# Side-chain changes in a nanobody against ferrous iron transport protein A

The starting design was a 118-residue nanobody modelled against a mostly loop-built surface of bacterial ferrous iron transport protein A. All structures and binding effects were predicted rather than measured, and may be mistaken.

Target sequence: MSRYRYFPLISAPPERKLRIVEVLGGHGLRKRLFDLGFHKGDEIILDARGLLRGPILVRSVSSDTVVAIGRGIAQKIMVEIISDEE

Starting nanobody, numbered sequentially: QVQLVESGGGLVQAGGSLRLSCAASRSFSDILFVGWYRQAPGKQRELVADILDDGSANYADSVKGRFTIARDNAKNTAYLQMNSLKPEDTAVYYCNAYDRDSDDGNLWGQGTQVTVSS

The predicted pose of the binder on its target:
Amino acid sequence: MSRYRYFPLISAPPERKLRIVEVLGGHGLRKRLFDLGFHKGDEIILDARGLLRGPILVRSVSSDTVVAIGRGIAQKIMVEIISDEE
Amino acid sequence: QVQLVESGGGLVQAGGSLRLSCAASRSFSDILFVGWYRQAPGKQRELVADILDDGSANYADSVKGRFTIARDNAKNTAYLQMNSLKPEDTAVYYCNAYDRDSDDGNLWGQGTQVTVSS
Repeated sequence: MSRYRYFPLISAPPERKLRIVEVLGGHGLRKRLFDLGFHKGDEIILDARGLLRGPILVRSVSSDTVVAIGRGIAQKIMVEIISDEE
Repeated sequence: QVQLVESGGGLVQAGGSLRLSCAASRSFSDILFVGWYRQAPGKQRELVADILDDGSANYADSVKGRFTIARDNAKNTAYLQMNSLKPEDTAVYYCNAYDRDSDDGNLWGQGTQVTVSS
């Protein structure tokens, strides 16, 4: 199985709908993200304003919640690009 | 160090066409996605179009039907054909790409100015 469509959130194209595929790292990181409402299968959008410096701004599509995520943590969140619905 | 170089920008009359190119300074051996963003003065950078390695393309509503994105994997180049240009298309256009074989993450070009006069 190739890593065809998976890549780290830190590298995601902004303003594009994404799906969380996997959270790499330890139990503590997974639990923290889960408690914030971000877990495997969630659809998110990366805000373009946060790309150059500081925390990554991530918006949940379903809840419209925005969370600031550190760049080190964003490297451990694997996402895929999802197509716009028709 | 991998760099993206945009070209093809310039001044054009409304209704005209331009073709932007985005070329890598090194071979893109496994490019997952390539995209174009634009930023006008005082505005947020916005997605214009992107294309995945399987050829799936996505367009902003404001350019759909007027712009076409394509990629030539053999030449490590992406193109944005911009037709029926309008003054509101005036912006700096940035290329963005992600190479799965690079640990550097996604890459951004320096931008190319597109100016559409009425």

In CDR1, binder Leu32 lay against target Arg5 and Phe7, and binder Phe33 against target Phe7, Pro13 and Ile81. CDR2 Asp50 and Asp54 formed salt bridges with target Arg16 and Arg5, respectively. CDR3 reached target Arg3, Tyr4, Phe7 and Ser11, while framework Tyr37 and Trp108 met target Pro14.

Each candidate carried changes to the best design so far, called the reference, and was compared with it.

## p.Leu32Tyr, p.Phe33Met, p.Asn58Arg and p.Asn106Gln

This candidate's complex was predicted to be much weaker than the starting complex. No reliable pose emerged. Both CDR1 contacts with target Phe7 had been altered, and CDR2 Asn58, which lay against target Arg16, had become a potentially repelling arginine.

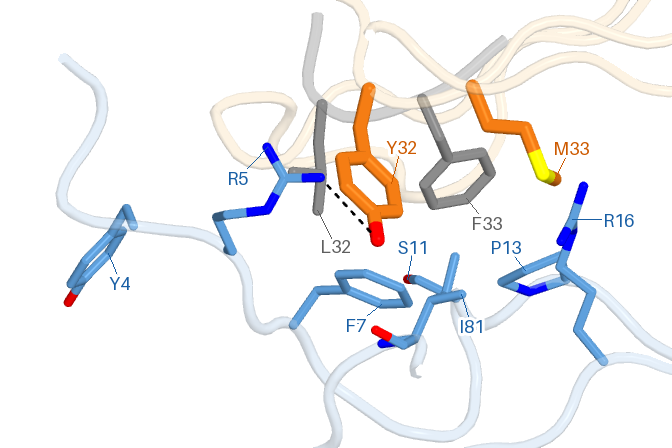
p.Leu32Tyr and p.Phe33Met near target Arg5, Phe7 and Pro13, with old side chains gray, new ones orange and target residues blue. Throughout, dashed lines are the polar contacts of just the one model drawn; some don't hold up in repeat predictions, and the text doesn't count them.

## p.Leu32Ile, p.Phe33Val and p.Asp53Gly

With these changes in place, the binder appeared to underperform the reference greatly in the model. Its placement was uncertain. Valine may have been too small to span target Phe7, Pro13 and Ile81; CDR2 Asp53 had only grazed target Arg5.

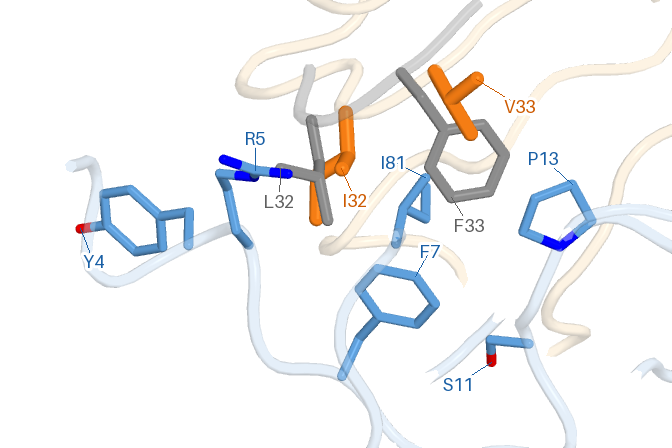
p.Phe33Val and p.Leu32Ile near target Phe7, Pro13 and Ile81.

## p.Leu32Glu, p.Phe33Tyr and p.Asn58His

The modelled complex seemed more loosely bound with these changes. Without a dependable pose, the cause remained unclear. Glutamate could complement target Arg5, but might replace leucine poorly against the nonpolar ring of target Phe7.

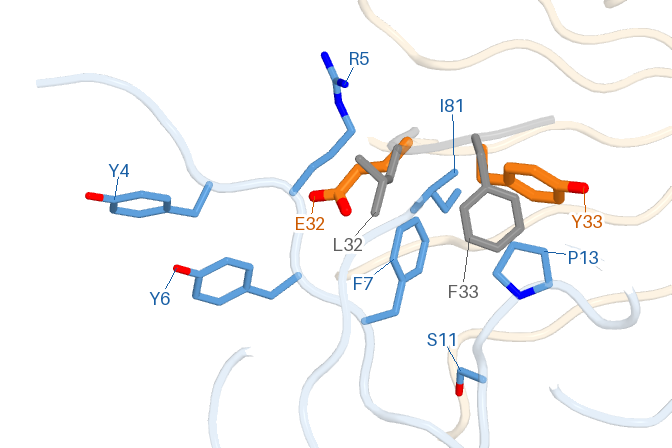
p.Phe33Tyr and p.Leu32Glu near target Arg5, Phe7 and Ile81.

## p.Phe33Tyr and p.Ser56Arg

This variant was predicted to bind the target more strongly than the reference. Binder Tyr33 kept the aromatic packing on target Phe7, Pro13 and Ile81. CDR2 Ser56 had made no stable contact, and arginine there approached the like charge of target Arg5. These contacts did not explain the gain. Both changes were carried forward.

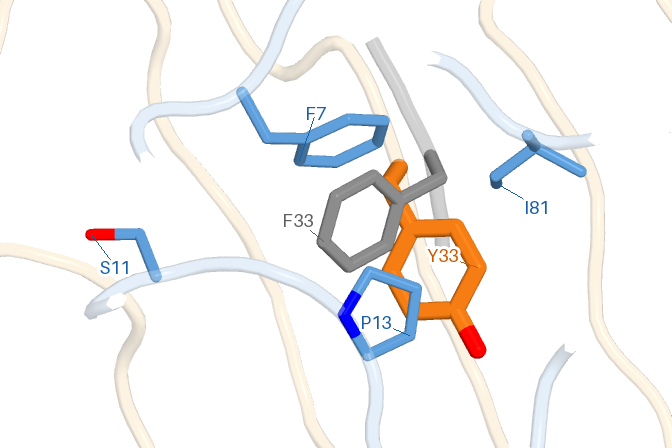
p.Phe33Tyr near target Phe7, Pro13 and Ile81.

## p.Leu32Glu, p.Asp54Ser, p.Asn58Tyr and p.Gly105Glu

These changes rendered the binder much less potent in predicted binding. No convincing pose was found. Serine could not maintain binder Asp54's salt bridge to target Arg5, and glutamate again replaced a nonpolar contact with target Phe7; either may have contributed.

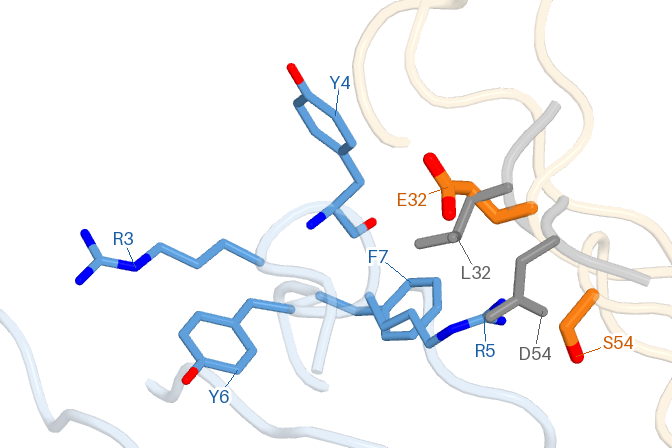
p.Leu32Glu and p.Asp54Ser near target Arg5 and Phe7.

## p.Asp50Trp and p.Arg56Gln

All told, this variant was expected to bind far more weakly. Its position was unresolved. Glutamine removed a like charge near target Arg5, but bulky, neutral tryptophan eliminated the salt bridge to target Arg16, plausibly the greater cost.

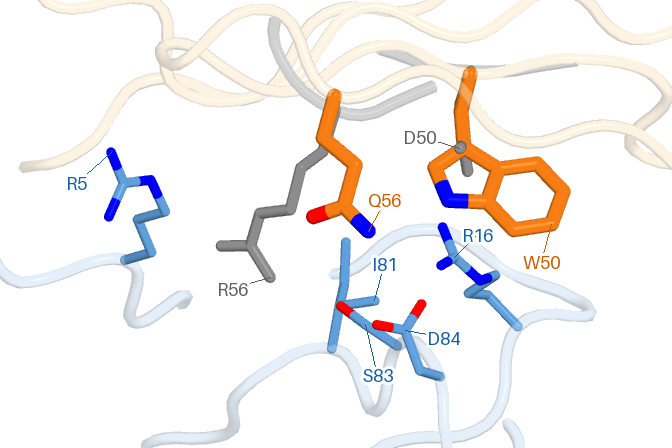
p.Asp50Trp and p.Arg56Gln, overlaid on the reference pose, near target Arg5 and Arg16.

## p.Leu32Phe and p.Asp54Asn

This candidate's complex was predicted to hold less tightly than the reference complex. Binder Phe32 still packed against target Arg5 and Phe7. Neutral Asn54, however, lost the packing and salt bridge with target Arg5 and merely brushed target Ser83. Binder Arg56 no longer lay near that arginine, but this relief apparently did not compensate.

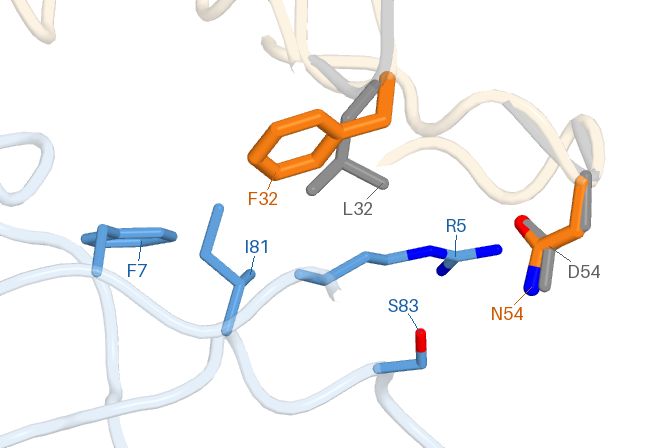
p.Leu32Phe and p.Asp54Asn near target Arg5, Phe7 and Ser83, with the reference overlaid on the new pose.

## p.Leu52Thr and p.Asn58Trp

With these CDR2 changes, the binder fell far short of the reference in predicted binding. It could not be placed reliably. Binder Leu52 had only skimmed target Arg5 and Ile81, while tryptophan may have been too large for Asn58's place against target Arg16.

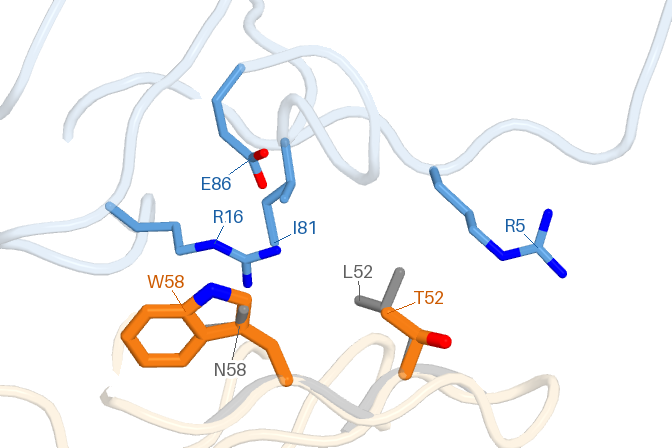
p.Asn58Trp and p.Leu52Thr, overlaid on the reference pose, near target Arg5, Arg16 and Ile81.

## p.Tyr33Leu, p.Asn58His, p.Arg100Tyr and p.Asn106Ser

The modelled complex seemed much looser with these changes. No trustworthy pose resulted. Besides removing the ring at binder position 33, they replaced CDR3 Arg100 and Asn106, which had hydrogen-bonded to the backbone of target Tyr4 and Ser11, respectively.

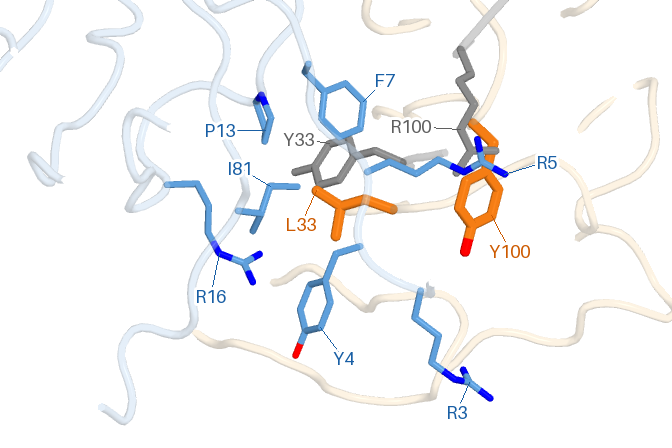
p.Tyr33Leu and p.Arg100Tyr near target Tyr4, Phe7 and Pro13.

## p.Asp53Ser, p.Gly105Leu and p.Asn106Gln

Computed binding to the target was far weaker for this variant than for the reference. The pose was uncertain. Serine removed a salt bridge that binder Asp53 made with target Arg5 in the reference, and leucine at CDR3 position 105 may have crowded target Ser11.

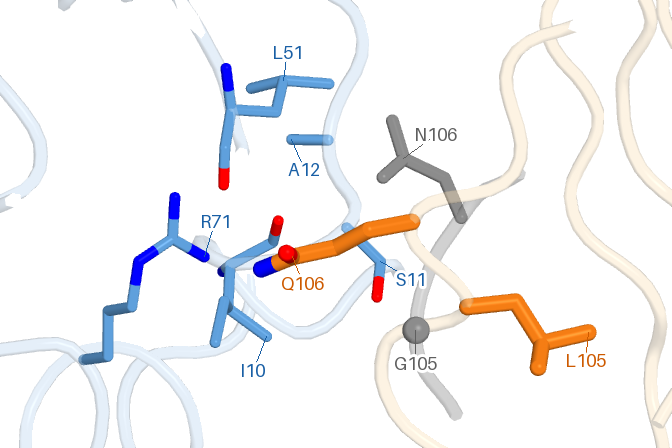
p.Asn106Gln and p.Gly105Leu, overlaid on the reference pose, near target Ser11 and Ala12.

## p.Tyr33Arg and p.Tyr98Arg

These changes left the binder less potent in predicted binding. No clear pose formed. Both binder tyrosines had packed on target Phe7, with CDR3 Tyr98 also covering target Pro8 and Ser11. Arginines probably suited this largely nonpolar patch poorly.

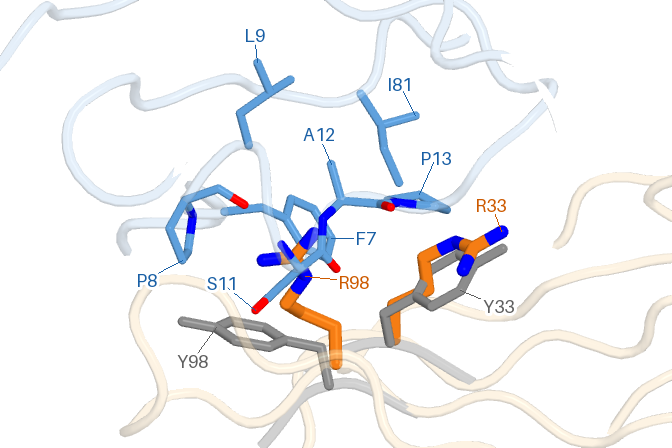
p.Tyr98Arg and p.Tyr33Arg, overlaid on the reference pose, near target Phe7, Pro8 and Pro13.

## p.Leu32Ile, p.Asp50Asn, p.Gly105Ala and p.Asn106Ala

Overall, this variant was predicted to bind much more weakly. Its contacts could not be established. Asparagine lacked the charge for a salt bridge to target Arg16, and alanine could not reproduce binder Asn106's side-chain hydrogen bonding near target Ser11. Isoleucine preserved the nonpolar character of binder position 32.

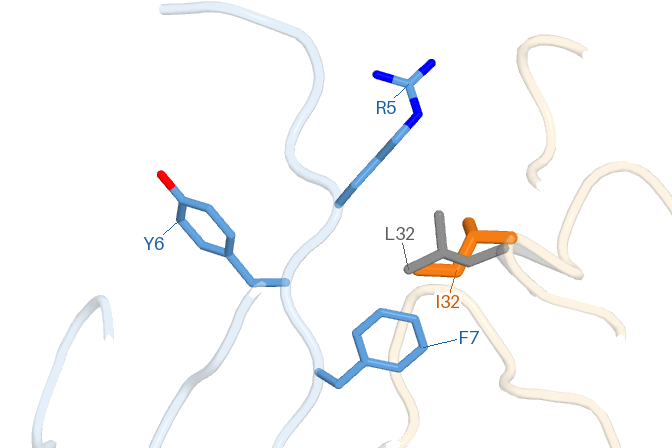
p.Leu32Ile, overlaid on the reference pose, near target Arg5 and Phe7.

## p.Tyr33Ile and p.Asn106Asp

This candidate's complex was predicted to be far less tight than the reference complex. The model gave no firm placement. Isoleucine may have covered target Phe7, Pro13 and Ile81 less well than a ring, while aspartate lacked the amide that could donate a hydrogen bond to target Ser11.

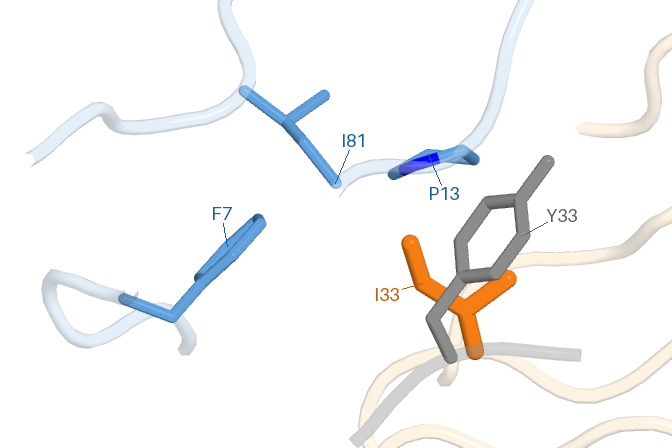
p.Tyr33Ile near target Phe7, Pro13 and Ile81.

## p.Arg56Ser, p.Asn58His and p.Asn106Asp

With these changes in place, the modelled binder appeared to underperform the reference. The pose shifted. The backbone of binder Ser56 hydrogen-bonded to target Arg16, and binder His58 hydrogen-bonded to target Glu15. Binder Asp106 exchanged the hydrogen bond to target Ser11 for a salt bridge with target Arg49.

These and other new contacts perhaps failed to offset the losses. Binder Tyr33 left target Ile81, and both binder Tyr37's hydrogen bond and Trp108's packing at target Pro14 disappeared.

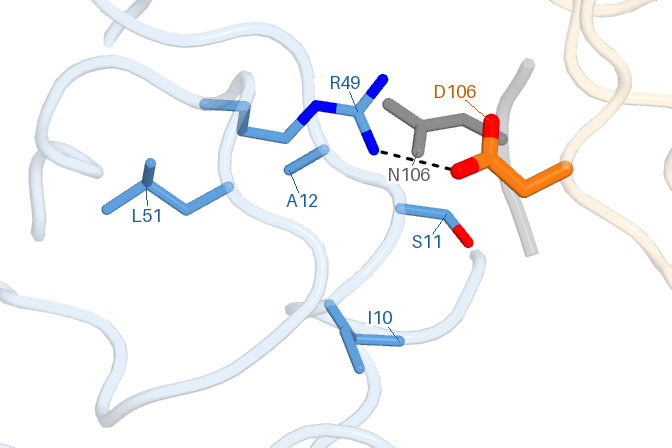
p.Asn106Asp near target Ser11, Arg49 and Leu51.

## p.Asp50Asn, p.Tyr98Gly, p.Arg100Leu and p.Asn106Ser

The predicted complex seemed far more loosely bound with these changes. No credible pose remained. The binder had lost its charge partner for target Arg16, a ring against target Phe7 and Pro8, and the arginine that bonded to target Tyr4. Their individual costs could not be separated.

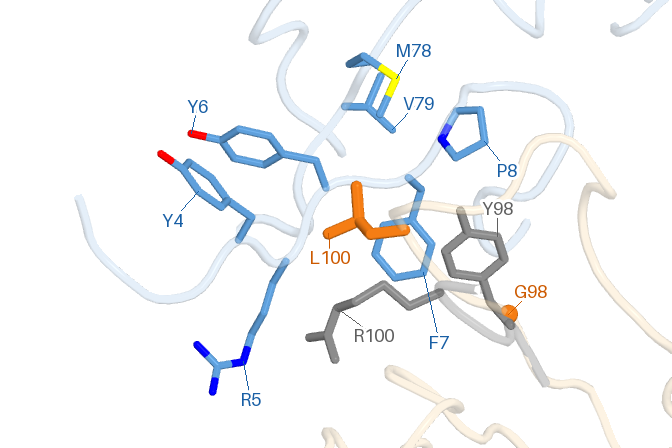
p.Arg100Leu and p.Tyr98Gly, overlaid on the reference pose, near target Tyr4, Phe7 and Pro8.

## p.Leu32Ile, p.Asp103Gly and p.Asn106Met

Predicted binding to the target was stronger for this variant than for the reference. Binder Ile32 retained the packing on target Arg5 and Phe7, and CDR3 position 103 made no lasting contact before or after. Binder Met106 gave up the hydrogen bond to target Ser11 but packed on both that residue and target Pro13. The added nonpolar contact may have helped, although it was not tested alone. All three changes were carried forward.

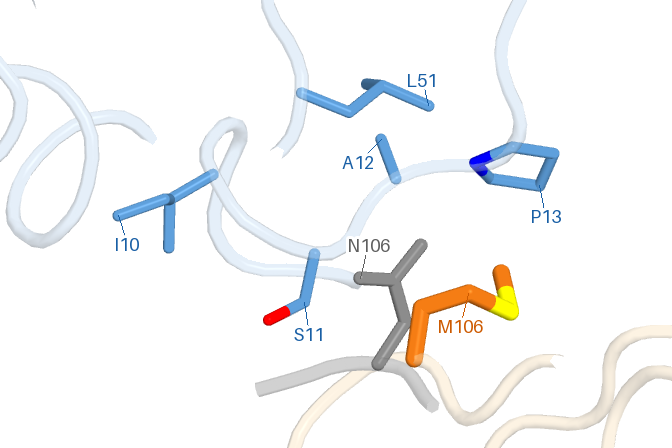
p.Asn106Met near target Ser11, Ala12 and Pro13.

## p.Phe28Met, p.Leu52Glu, p.Ala57Thr and p.Asn58His

These changes made the binder more potent than the reference in predicted binding. Binder His58 kept the contact with target Arg16 and added packing and a hydrogen bond to target Asp84, which binder Thr57 also lightly touched. Binder position 52 switched its packing from target Arg5 to Ile81, while CDR1 position 28 remained without a stable contact. Elsewhere, binder Asp101 gained a salt bridge to target Arg3.

Histidine at 58 had also appeared in candidates predicted to be weaker, so any benefit probably depended on context. All four changes were retained.

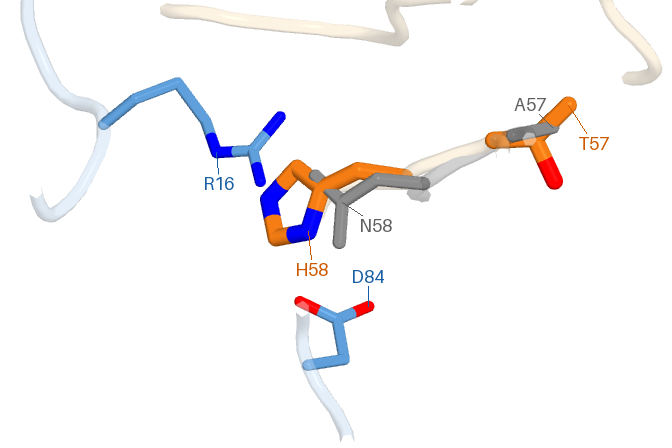
p.Asn58His and p.Ala57Thr near target Arg16 and Asp84.

## The final design and the target's preferences

The last candidate was the best overall. It had a confidently modelled interface and was predicted to bind far better than the starting design.

Final sequence: QVQLVESGGGLVQAGGSLRLSCAASRSMSDIIYVGWYRQAPGKQRELVADIEDDGRTHYADSVKGRFTIARDNAKNTAYLQMNSLKPEDTAVYYCNAYDRDSGDGMLWGQGTQVTVSS

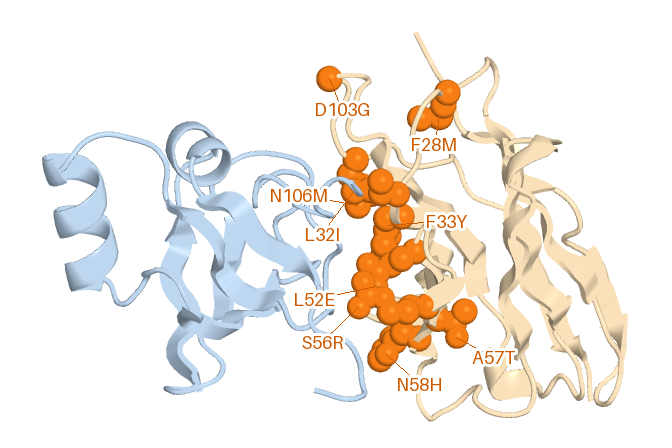
The final complex, with the target pale blue, the binder pale orange and side chains differing from the start as orange spheres.

Because changes always came in groups, preferences at single positions were inferred. The predictions favored nonpolar cover over target Phe7, Pro8, Pro13 and Ile81, supplied by leucine or isoleucine at binder position 32, aromatic rings at 33 and 98, and methionine at 106. Framework Tyr37 and Trp108 held target Pro14.

Around this patch, the predictions favored acidic partners for the target's arginines: binder Asp50 for Arg16, Asp53 and Asp54 for Arg5, and Asp30 and Asp101 for Arg3. Binder Arg100 hydrogen-bonded to the backbone of target Arg3 and Tyr4, and binder His58 to target Asp84. Binder Arg56 was tolerated despite its like charge near target Arg5.

The predictions disfavored candidates that removed the rings at binder position 33 or 98, neutralized Asp50, Asp53 or Asp54, replaced Arg100, enlarged Gly105, or placed glutamate or an aromatic residue at 32 or arginine, tyrosine or tryptophan at 58.